A tyrosine in a surface loop, with an arginine close by, marks this site on a class I cytochrome c from Ralstonia. The starting design is a helical minibinder of 69 residues that lies across this loop and the neighboring helices.

Target sequence: MKAYDSELASSWHDPYEGNARAQTYPRLAGQPEAYLKKQLTAFASGERSNSTMTSLAASMSQHEIDGLAAHFSKMTPLPNTTFQADPARVARGEALVKANNCAACHGQQLEGKDLYPRLAGQGYGYLRDQLNNFKSGARRDATGSMTAVVGALSQQDIDDLAHYIASR

Starting binder: MSEEEIDKILDKIAKKAVKKAIEKGNPQYLLYGLPKVVRIFKEKYDLSNLSSIIDRFFEALDRNLEESQ

The predicted pose of the binder on its target:
Amino acid sequence: MKAYDSELASSWHDPYEGNARAQTYPRLAGQPEAYLKKQLTAFASGERSNSTMTSLAASMSQHEIDGLAAHFSKMTPLPNTTFQADPARVARGEALVKANNCAACHGQQLEGKDLYPRLAGQGYGYLRDQLNNFKSGARRDATGSMTAVVGALSQQDIDDLAHYIASR
Amino acid sequence: MSEEEIDKILDKIAKKAVKKAIEKGNPQYLLYGLPKVVRIFKEKYDLSNLSSIIDRFFEALDRNLEESQ
């Protein structure tokens, strides 16, 4: 019971913000085509693990994966209008983006390119979950860059990064 | 089917997913609606329309999650 309650607070609520429920699903519109192809393929093979996404991706042909990736990459990203940002955490998150040079891979506006996903406006809960997955090793990237960056970050840093990036 | 019928289906699935996630205290249930959306629309629509429908499903999740606040 305590572990469930603790996980719920970690998964649903931001204890520093008062946000009642965080978006924990990915936004796909405007993601780079190459990134989407790689991620859908990784879900299908089990290289990236999520039982729902693996089951869905494994049921798709390569043609379907390629087509969805191509079409999503051309769609306009949805605005993230439901996230309420704490200015102090945004300021710390911005400093962390600069210190870790996130823009070198993800673009100056964190818009994504090539194999580096768009981050701007992504759901706070999804960002936090993925950064934690990189830190724990549950998710890995091909170059090891995200793993190396996140491995050096505290949980507070991850929360601050997710806060800043979701506000973009 | 009509755009209104599509949106009604998407909203119904999103509402159920949000309700389940809240009842179980587990946000992983938010994603459980996506396979249903793909199963319903994949056979009837090309990939351009399917990608748009999936994106509209995420909009429906946003609305239902916000209304649950």

Every structure and outcome here comes from computer prediction, and none has been measured. Each variant is built on the reference, meaning the best design so far, and compared with it. Changes are always in the binder.

## Variant 1: Leu50Tyr

Leu50, in the binder's third helix, packs against target Leu68. The predicted consequence of Leu50Tyr is greatly weakened binding.

The variant has no reliable bound structure, so its contacts cannot be read. A large ring with a hydroxyl probably fits poorly where leucine meets leucine. The starting design remains the reference.

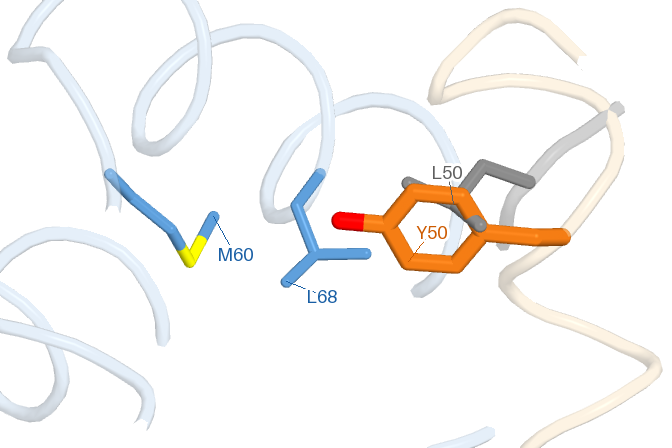
Leu50Tyr beside target Met60 and Leu68, with the old side chain gray, the new one orange and the target's residues blue. Each close-up shows one of several predicted models, with close polar atoms joined by dashes; the text goes by what most predictions agree on, which may be fewer bonds.

## Variant 2: Ser68Asp

Ser68, near the binder's C terminus, has no lasting contact with the target. Predicted binding for the Ser68Asp variant seems weaker than for the reference.

Asp68 forms a salt bridge with target Arg21, but binder Leu31 loses its packing on target Met53. An exposed charge pair competes with water and may be worth less than that hydrophobic contact. Serine stays.

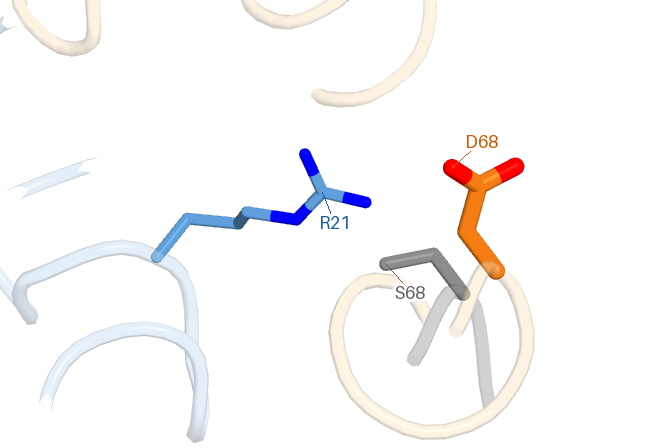
Ser68Asp and target Arg21.

## Variant 3: Ser51Val

Ser51, in the third helix, rests against target Phe72. Following Ser51Val, the target is expected to be bound far worse than by the reference.

No dependable pose emerges. Although a hydrophobic neighbor might seem to invite valine, its branched side chain may need more room than this spot offers, and it is a modest helix former. The change is dropped.

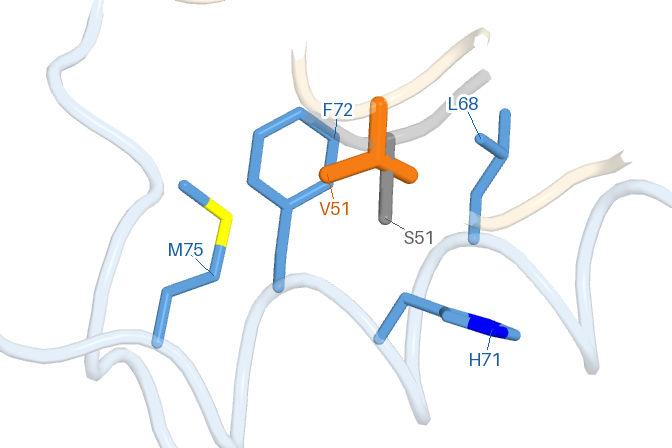
Ser51Val with target Leu68, His71, Phe72 and Met75.

## Variant 4: Tyr32Thr/Asp62Asn

Tyr32, in the second helix, packs on target Thr52. Asp62, in the third, hydrogen-bonds to target Tyr25 and forms a salt bridge with target Arg27. Relative to the reference, Tyr32Thr/Asp62Asn reduces modelled binding.

The shorter Thr32 hardly reaches its partner. Asn62 still hydrogen-bonds to the tyrosine but, being neutral, cannot make the salt bridge. Binder Ile54 gains packing on target Leu68, while binder Pro27 loses a backbone hydrogen bond to target Thr24 and binder Leu30 leaves target Tyr25. Either change could be responsible, and neither is kept.

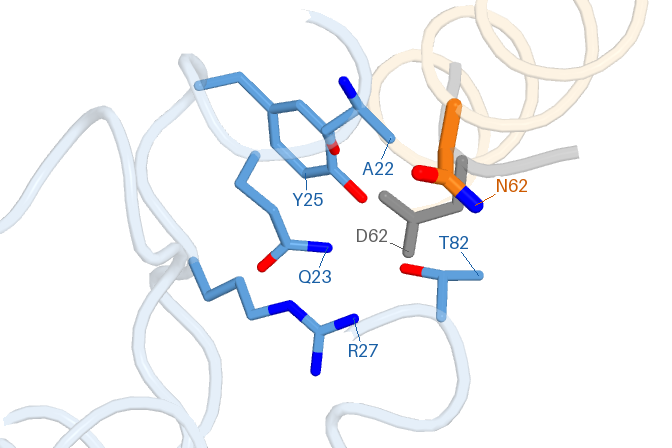
Asp62Asn among target Ala22, Gln23, Tyr25, Arg27 and Thr82.

## Variant 5: Ile22Asp/Leu50Val

Ile22, in the first helix, only grazes target Trp12, and Leu50 packs on target Leu68. The Ile22Asp/Leu50Val pair hurts predicted binding.

Val50 holds its contact and Asp22 forms a salt bridge with target Arg21. New hydrogen bonds link binder Phe58 to target Tyr25 and binder Ser68 to target Arg21. However, binder Leu30 and Leu31 come off target Tyr25 and Met53, and binder Lys42 loses its hydrogen bond to the backbone of target Ser59. Polar gains again seem not to repay lost packing, though the two changes cannot be separated. Both are discarded.

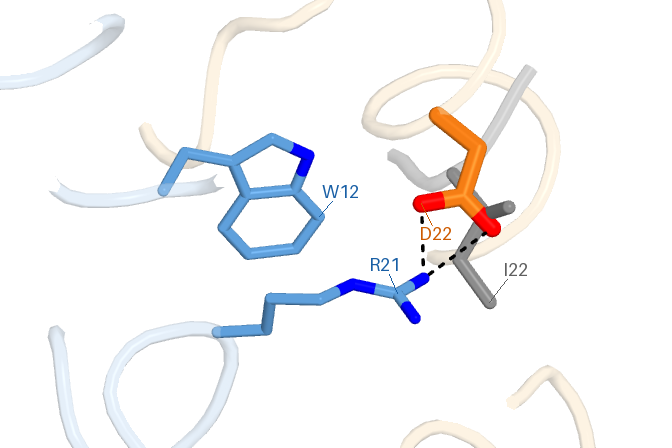
Ile22Asp with target Trp12 and Arg21.

## Variant 6: Ser68Asn

This variant returns to Ser68, which has no steady partner on the target. For computed binding, Ser68Asn is about neutral.

Asn68 and binder Leu65 each gain a backbone hydrogen bond with target Asn19. Such bonds at the exposed end of a helix may do little more than replace bonds to water. The reference keeps its serine.

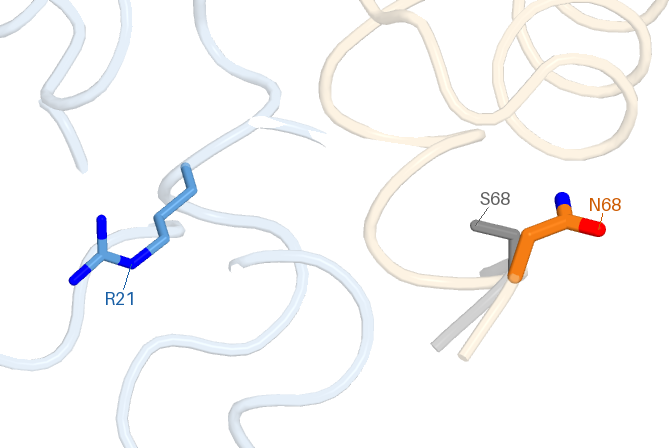
Ser68Asn near target Arg21.

## Variant 7: Leu30Met/Ile54Ala

Leu30, in the second helix, packs on target Tyr25, and Ile54, in the third, on target Phe72. The expected consequence of Leu30Met/Ile54Ala is much weaker binding.

The binder is no longer placed with any certainty. Alanine removes most of the side chain facing the phenylalanine, while methionine puts a more flexible one against the tyrosine. Either could loosen the fit or the binder's own fold. Neither is carried forward.

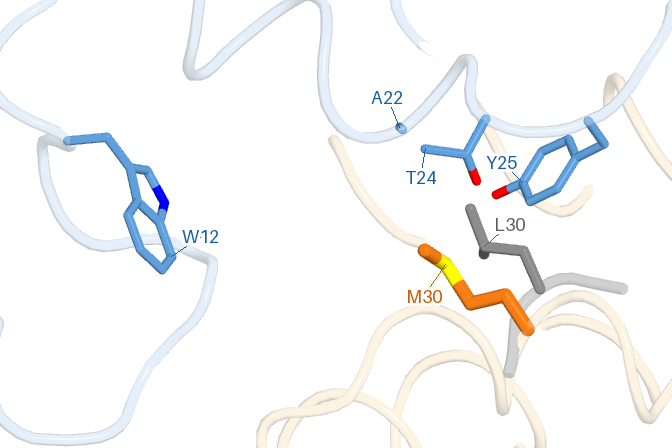
Leu30Met with target Trp12, Ala22, Thr24 and Tyr25.

## Variant 8: Leu47Glu/Phe58Tyr

Both positions are in the third helix, where Leu47 lies against target Glu64, Gly67 and Leu68, and Phe58 against target Tyr25 and Leu28. Modelled binding for Leu47Glu/Phe58Tyr seems far weaker than for the reference.

There is no trustworthy complex to inspect. Glu47 would bring a negative charge next to the target's glutamate, and Tyr58 would add a hydroxyl to a largely nonpolar contact. Both are plausible costs, and the reference stands.

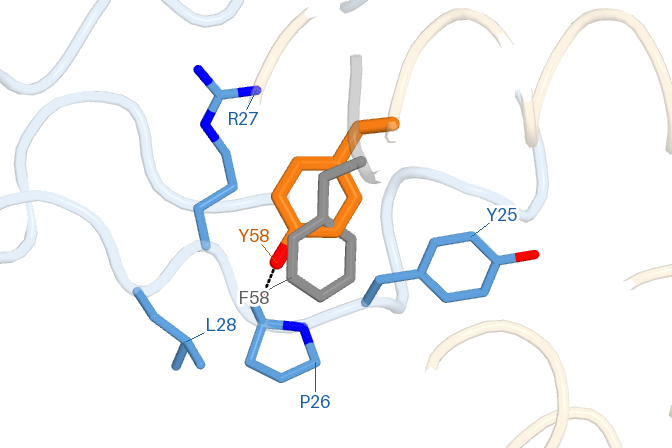
Phe58Tyr with target Tyr25, Pro26, Arg27 and Leu28.

## Variant 9: Leu47Tyr/Asp55Pro

Leu47 covers target Glu64, Gly67 and Leu68, while Asp55, midway along the same helix, touches target Met75 and Leu78. Following Leu47Tyr/Asp55Pro, the target is predicted to be bound much worse.

The pose becomes uncertain. Proline lacks the amide hydrogen needed within a helix and may kink the one that carries much of the interface. Tyrosine may also be too bulky, but it is not tested alone. Both changes are set aside.

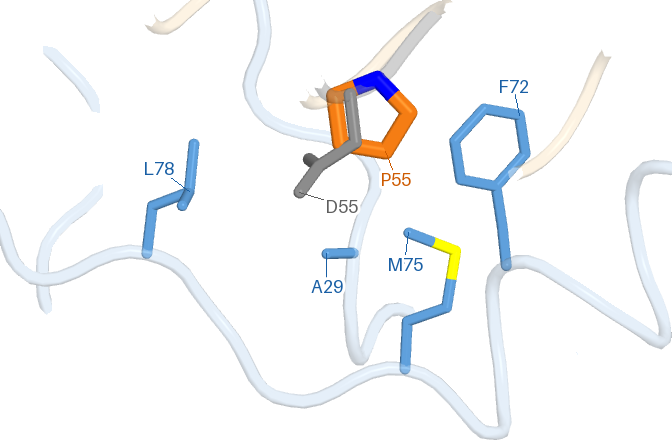
Asp55Pro, overlaid on the reference pose, with target Ala29, Phe72, Met75 and Leu78.

## Variant 10: Ser48Tyr/Leu65Phe

Near opposite ends of the third helix, Ser48 touches target His71 and Leu65 packs on target Ala22 and Tyr25. What Ser48Tyr/Leu65Phe does to computed binding is reduce it.

Tyr48 still meets the histidine. Phe65 keeps the alanine but loses the tyrosine, and binder Tyr32 loses target Thr52. The larger rings reach no new partners and may nudge the binder out of position. The pair is not retained.

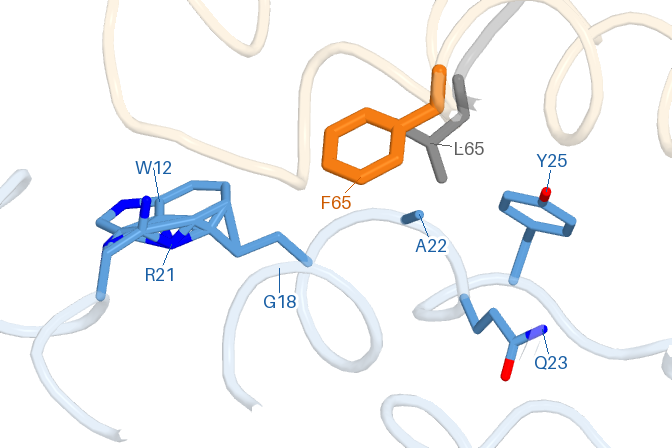
Leu65Phe with target Trp12, Arg21, Ala22, Gln23 and Tyr25.

## Variant 11: Gly25Asn

Gly25, in the loop between the binder's first two helices, just brushes target Trp12. The Gly25Asn change is roughly neutral for predicted binding.

Asn25 makes only glancing contact with target Trp12 and His13. Asparagine can adopt many of the turn conformations that suit glycine, which may explain why it is tolerated. The reference is unchanged.

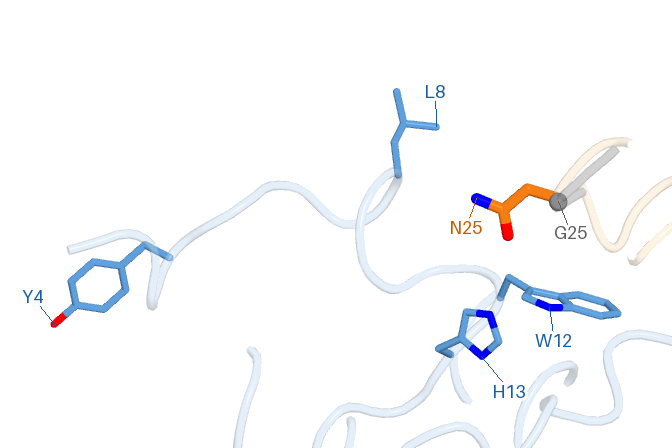
Gly25Asn with target Tyr4, Leu8, Trp12 and His13.

## Variant 12: Pro27Glu/Ser68Ala

Pro27, at the start of the second helix, packs on target Trp12 and Thr24 and has a backbone hydrogen bond with the threonine. Ser68 makes no regular contact. For modelled binding, Pro27Glu/Ser68Ala is severely detrimental.

No convincing pose remains. Replacing a rigid, nonpolar ring with a flexible acid at a packed position seems the likelier cause, although the alanine cannot be excluded. Neither change is adopted.

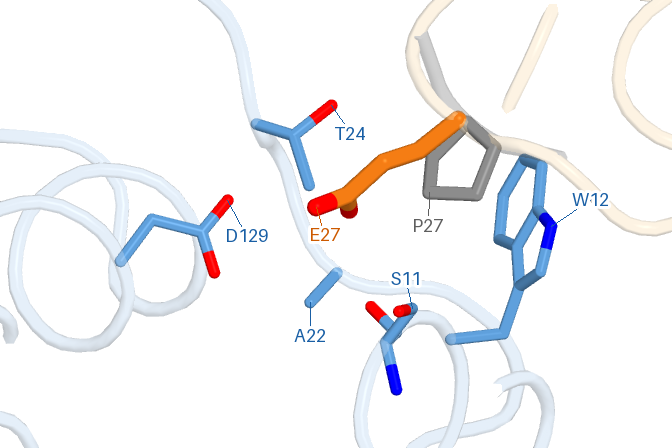
Pro27Glu, overlaid on the reference pose, with target Ser11, Trp12, Ala22, Thr24 and Asp129.

## Variant 13: Leu61Phe/Gln69Ala

Leu61, in the third helix, packs on target Tyr25, while the terminal Gln69 has no steady contact. The computed consequence of Leu61Phe/Gln69Ala is sharply weakened binding.

This variant also lacks a reliable placement. Binder Leu30, Phe58 and Leu65 already surround the target's tyrosine, so another ring may overcrowd it, though the pair does not isolate that effect. The starting design is still the reference.

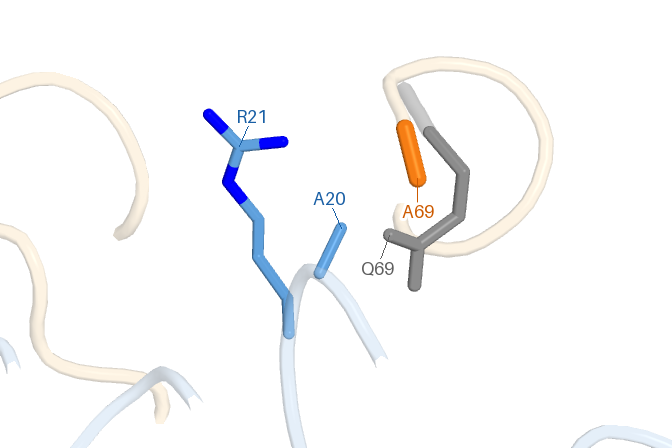
Gln69Ala, overlaid on the reference pose, with target Ala20 and Arg21.

## Variant 14: Glu66Lys

Glu66, late in the third helix, packs on target Thr82. Predicted binding for the Glu66Lys variant seems stronger than for the reference.

Lys66 itself only skims target Asn19 and Thr81. Elsewhere, binder Asp55 and Glu59 gain salt bridges with target Arg27, and binder Leu65 gains a backbone hydrogen bond with target Asn19. Binder Pro27 gives up its packing on target Trp12 and its hydrogen bond to target Thr24.

The benefit is probably indirect. Reversing a charge on this acid-rich helix may ease internal repulsion and let the remaining acids settle around the arginine. This variant becomes the reference.

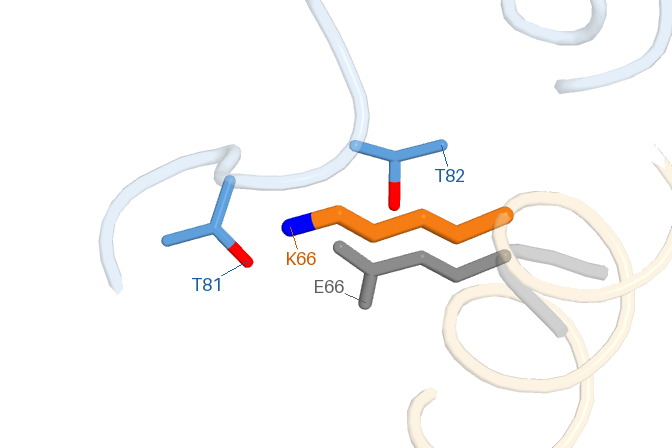
Glu66Lys with target Thr81 and Thr82.

## Variant 15: Ser51Ala/Ser52Lys

In the third helix, Ser51 sits against target Phe72 and Ser52 scarcely touches target Met75. Following Ser51Ala/Ser52Lys, the target is expected to be bound better than by the reference.

Ala51 keeps the phenylalanine contact, and Lys52 now packs on the methionine. Alanine is nonpolar without valine's bulk, lysine has a long hydrocarbon stem to lay against a neighbor, and both favor a helix more than serine does. The gain cannot be assigned to either alone. Both join Lys66 in the new reference.

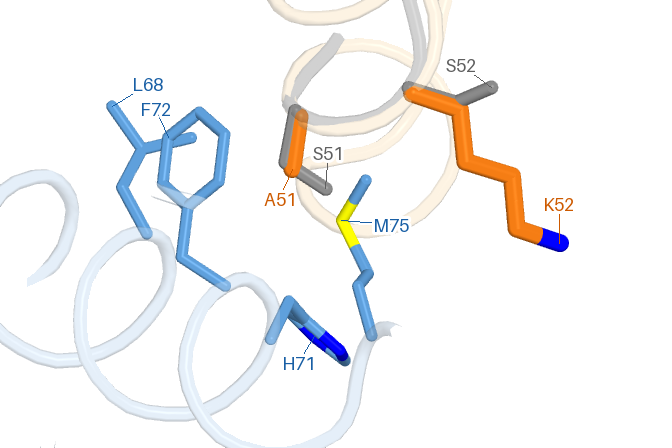
Ser51Ala/Ser52Lys with target Leu68, His71, Phe72 and Met75.

## Variant 16: Pro27Ser/Asp55Lys

In this reference, Pro27 packs on target Leu8, Ala22 and Thr24. Asp55 forms a salt bridge with target Arg27 and touches target Met75. Pro27Ser/Asp55Lys reduces predicted binding.

Ser27 keeps the alanine and threonine, adding a hydrogen bond to the latter, but loses the leucine. Lys55 packs on target Ala29, Met75 and Leu78 without the salt bridge. Binder Phe58 and Glu59 also lose hold of target Arg27, and binder Leu47 shifts from target Gly67 to His63. A positive charge may be unwelcome so near the arginine, though losing proline could contribute. Both changes are dropped.

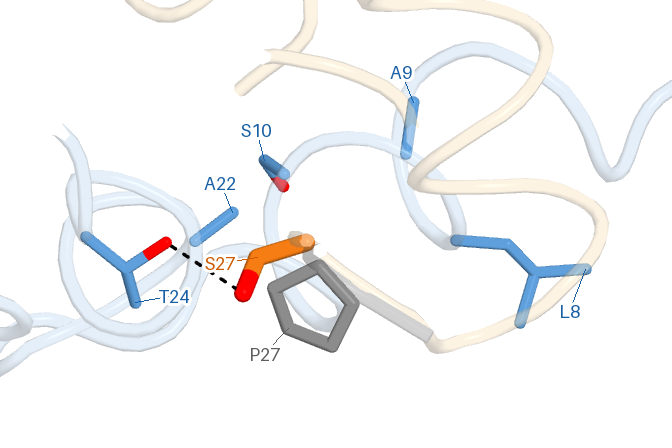
Pro27Ser with target Leu8, Ala9, Ser10, Ala22 and Thr24.

## Variant 17: Lys42Gln

Lys42, in the second helix, packs against target Glu64 and forms a salt bridge with it. The Lys42Gln change hurts modelled binding.

Gln42 is shorter and uncharged, and it barely reaches the glutamate. Since this change is made alone, the lost charge pair and its packing are the likely explanation. Lysine stays.

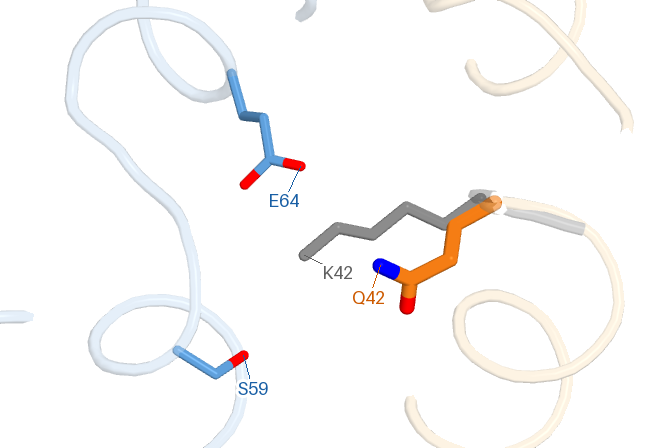
Lys42Gln with target Ser59 and Glu64.

## What the target wants from a binder

The best design overall is variant 15, which carries Ser51Ala/Ser52Lys/Glu66Lys. It has a confidently modelled interface and is predicted to bind far better than the starting design.

Final binder: MSEEEIDKILDKIAKKAVKKAIEKGNPQYLLYGLPKVVRIFKEKYDLSNLAKIIDRFFEALDRNLKESQ

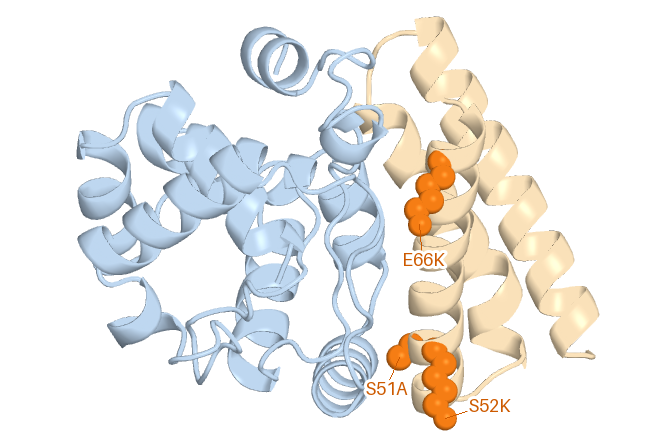
The whole final complex, with the target pale blue, the binder pale orange and the side chains that differ from the start as orange spheres.

The predictions favor closely fitted hydrophobic side chains. Binder Leu30, Phe58, Leu61 and Leu65 surround target Tyr25, with binder Pro27 packed nearby. Binder Leu47 and Leu50 cover target Leu68, and Ile54 and a small residue at position 51 meet target Phe72. Much of this evidence comes from paired changes, so individual requirements remain uncertain. Binder Leu31, Tyr32, Leu34, Pro35 and Val38 also lie on target Thr52, Met53 and Leu56, though most are never varied.

The favored charges are acids at binder positions 55, 59 and 62 around target Arg27, and lysine at position 42 opposite target Glu64. Lysine also appears to suit position 52, where it lies along target Met75, and position 66, where its effect seems indirect.

The predictions argue against larger side chains at binder positions 50 and 51 and, less directly, against new rings near target Tyr25, polar replacements for packed nonpolar residues, and proline within the third helix. Acids that pair with target Arg21 and extra hydrogen bonds at the binder's tail bring no computed benefit in these variants.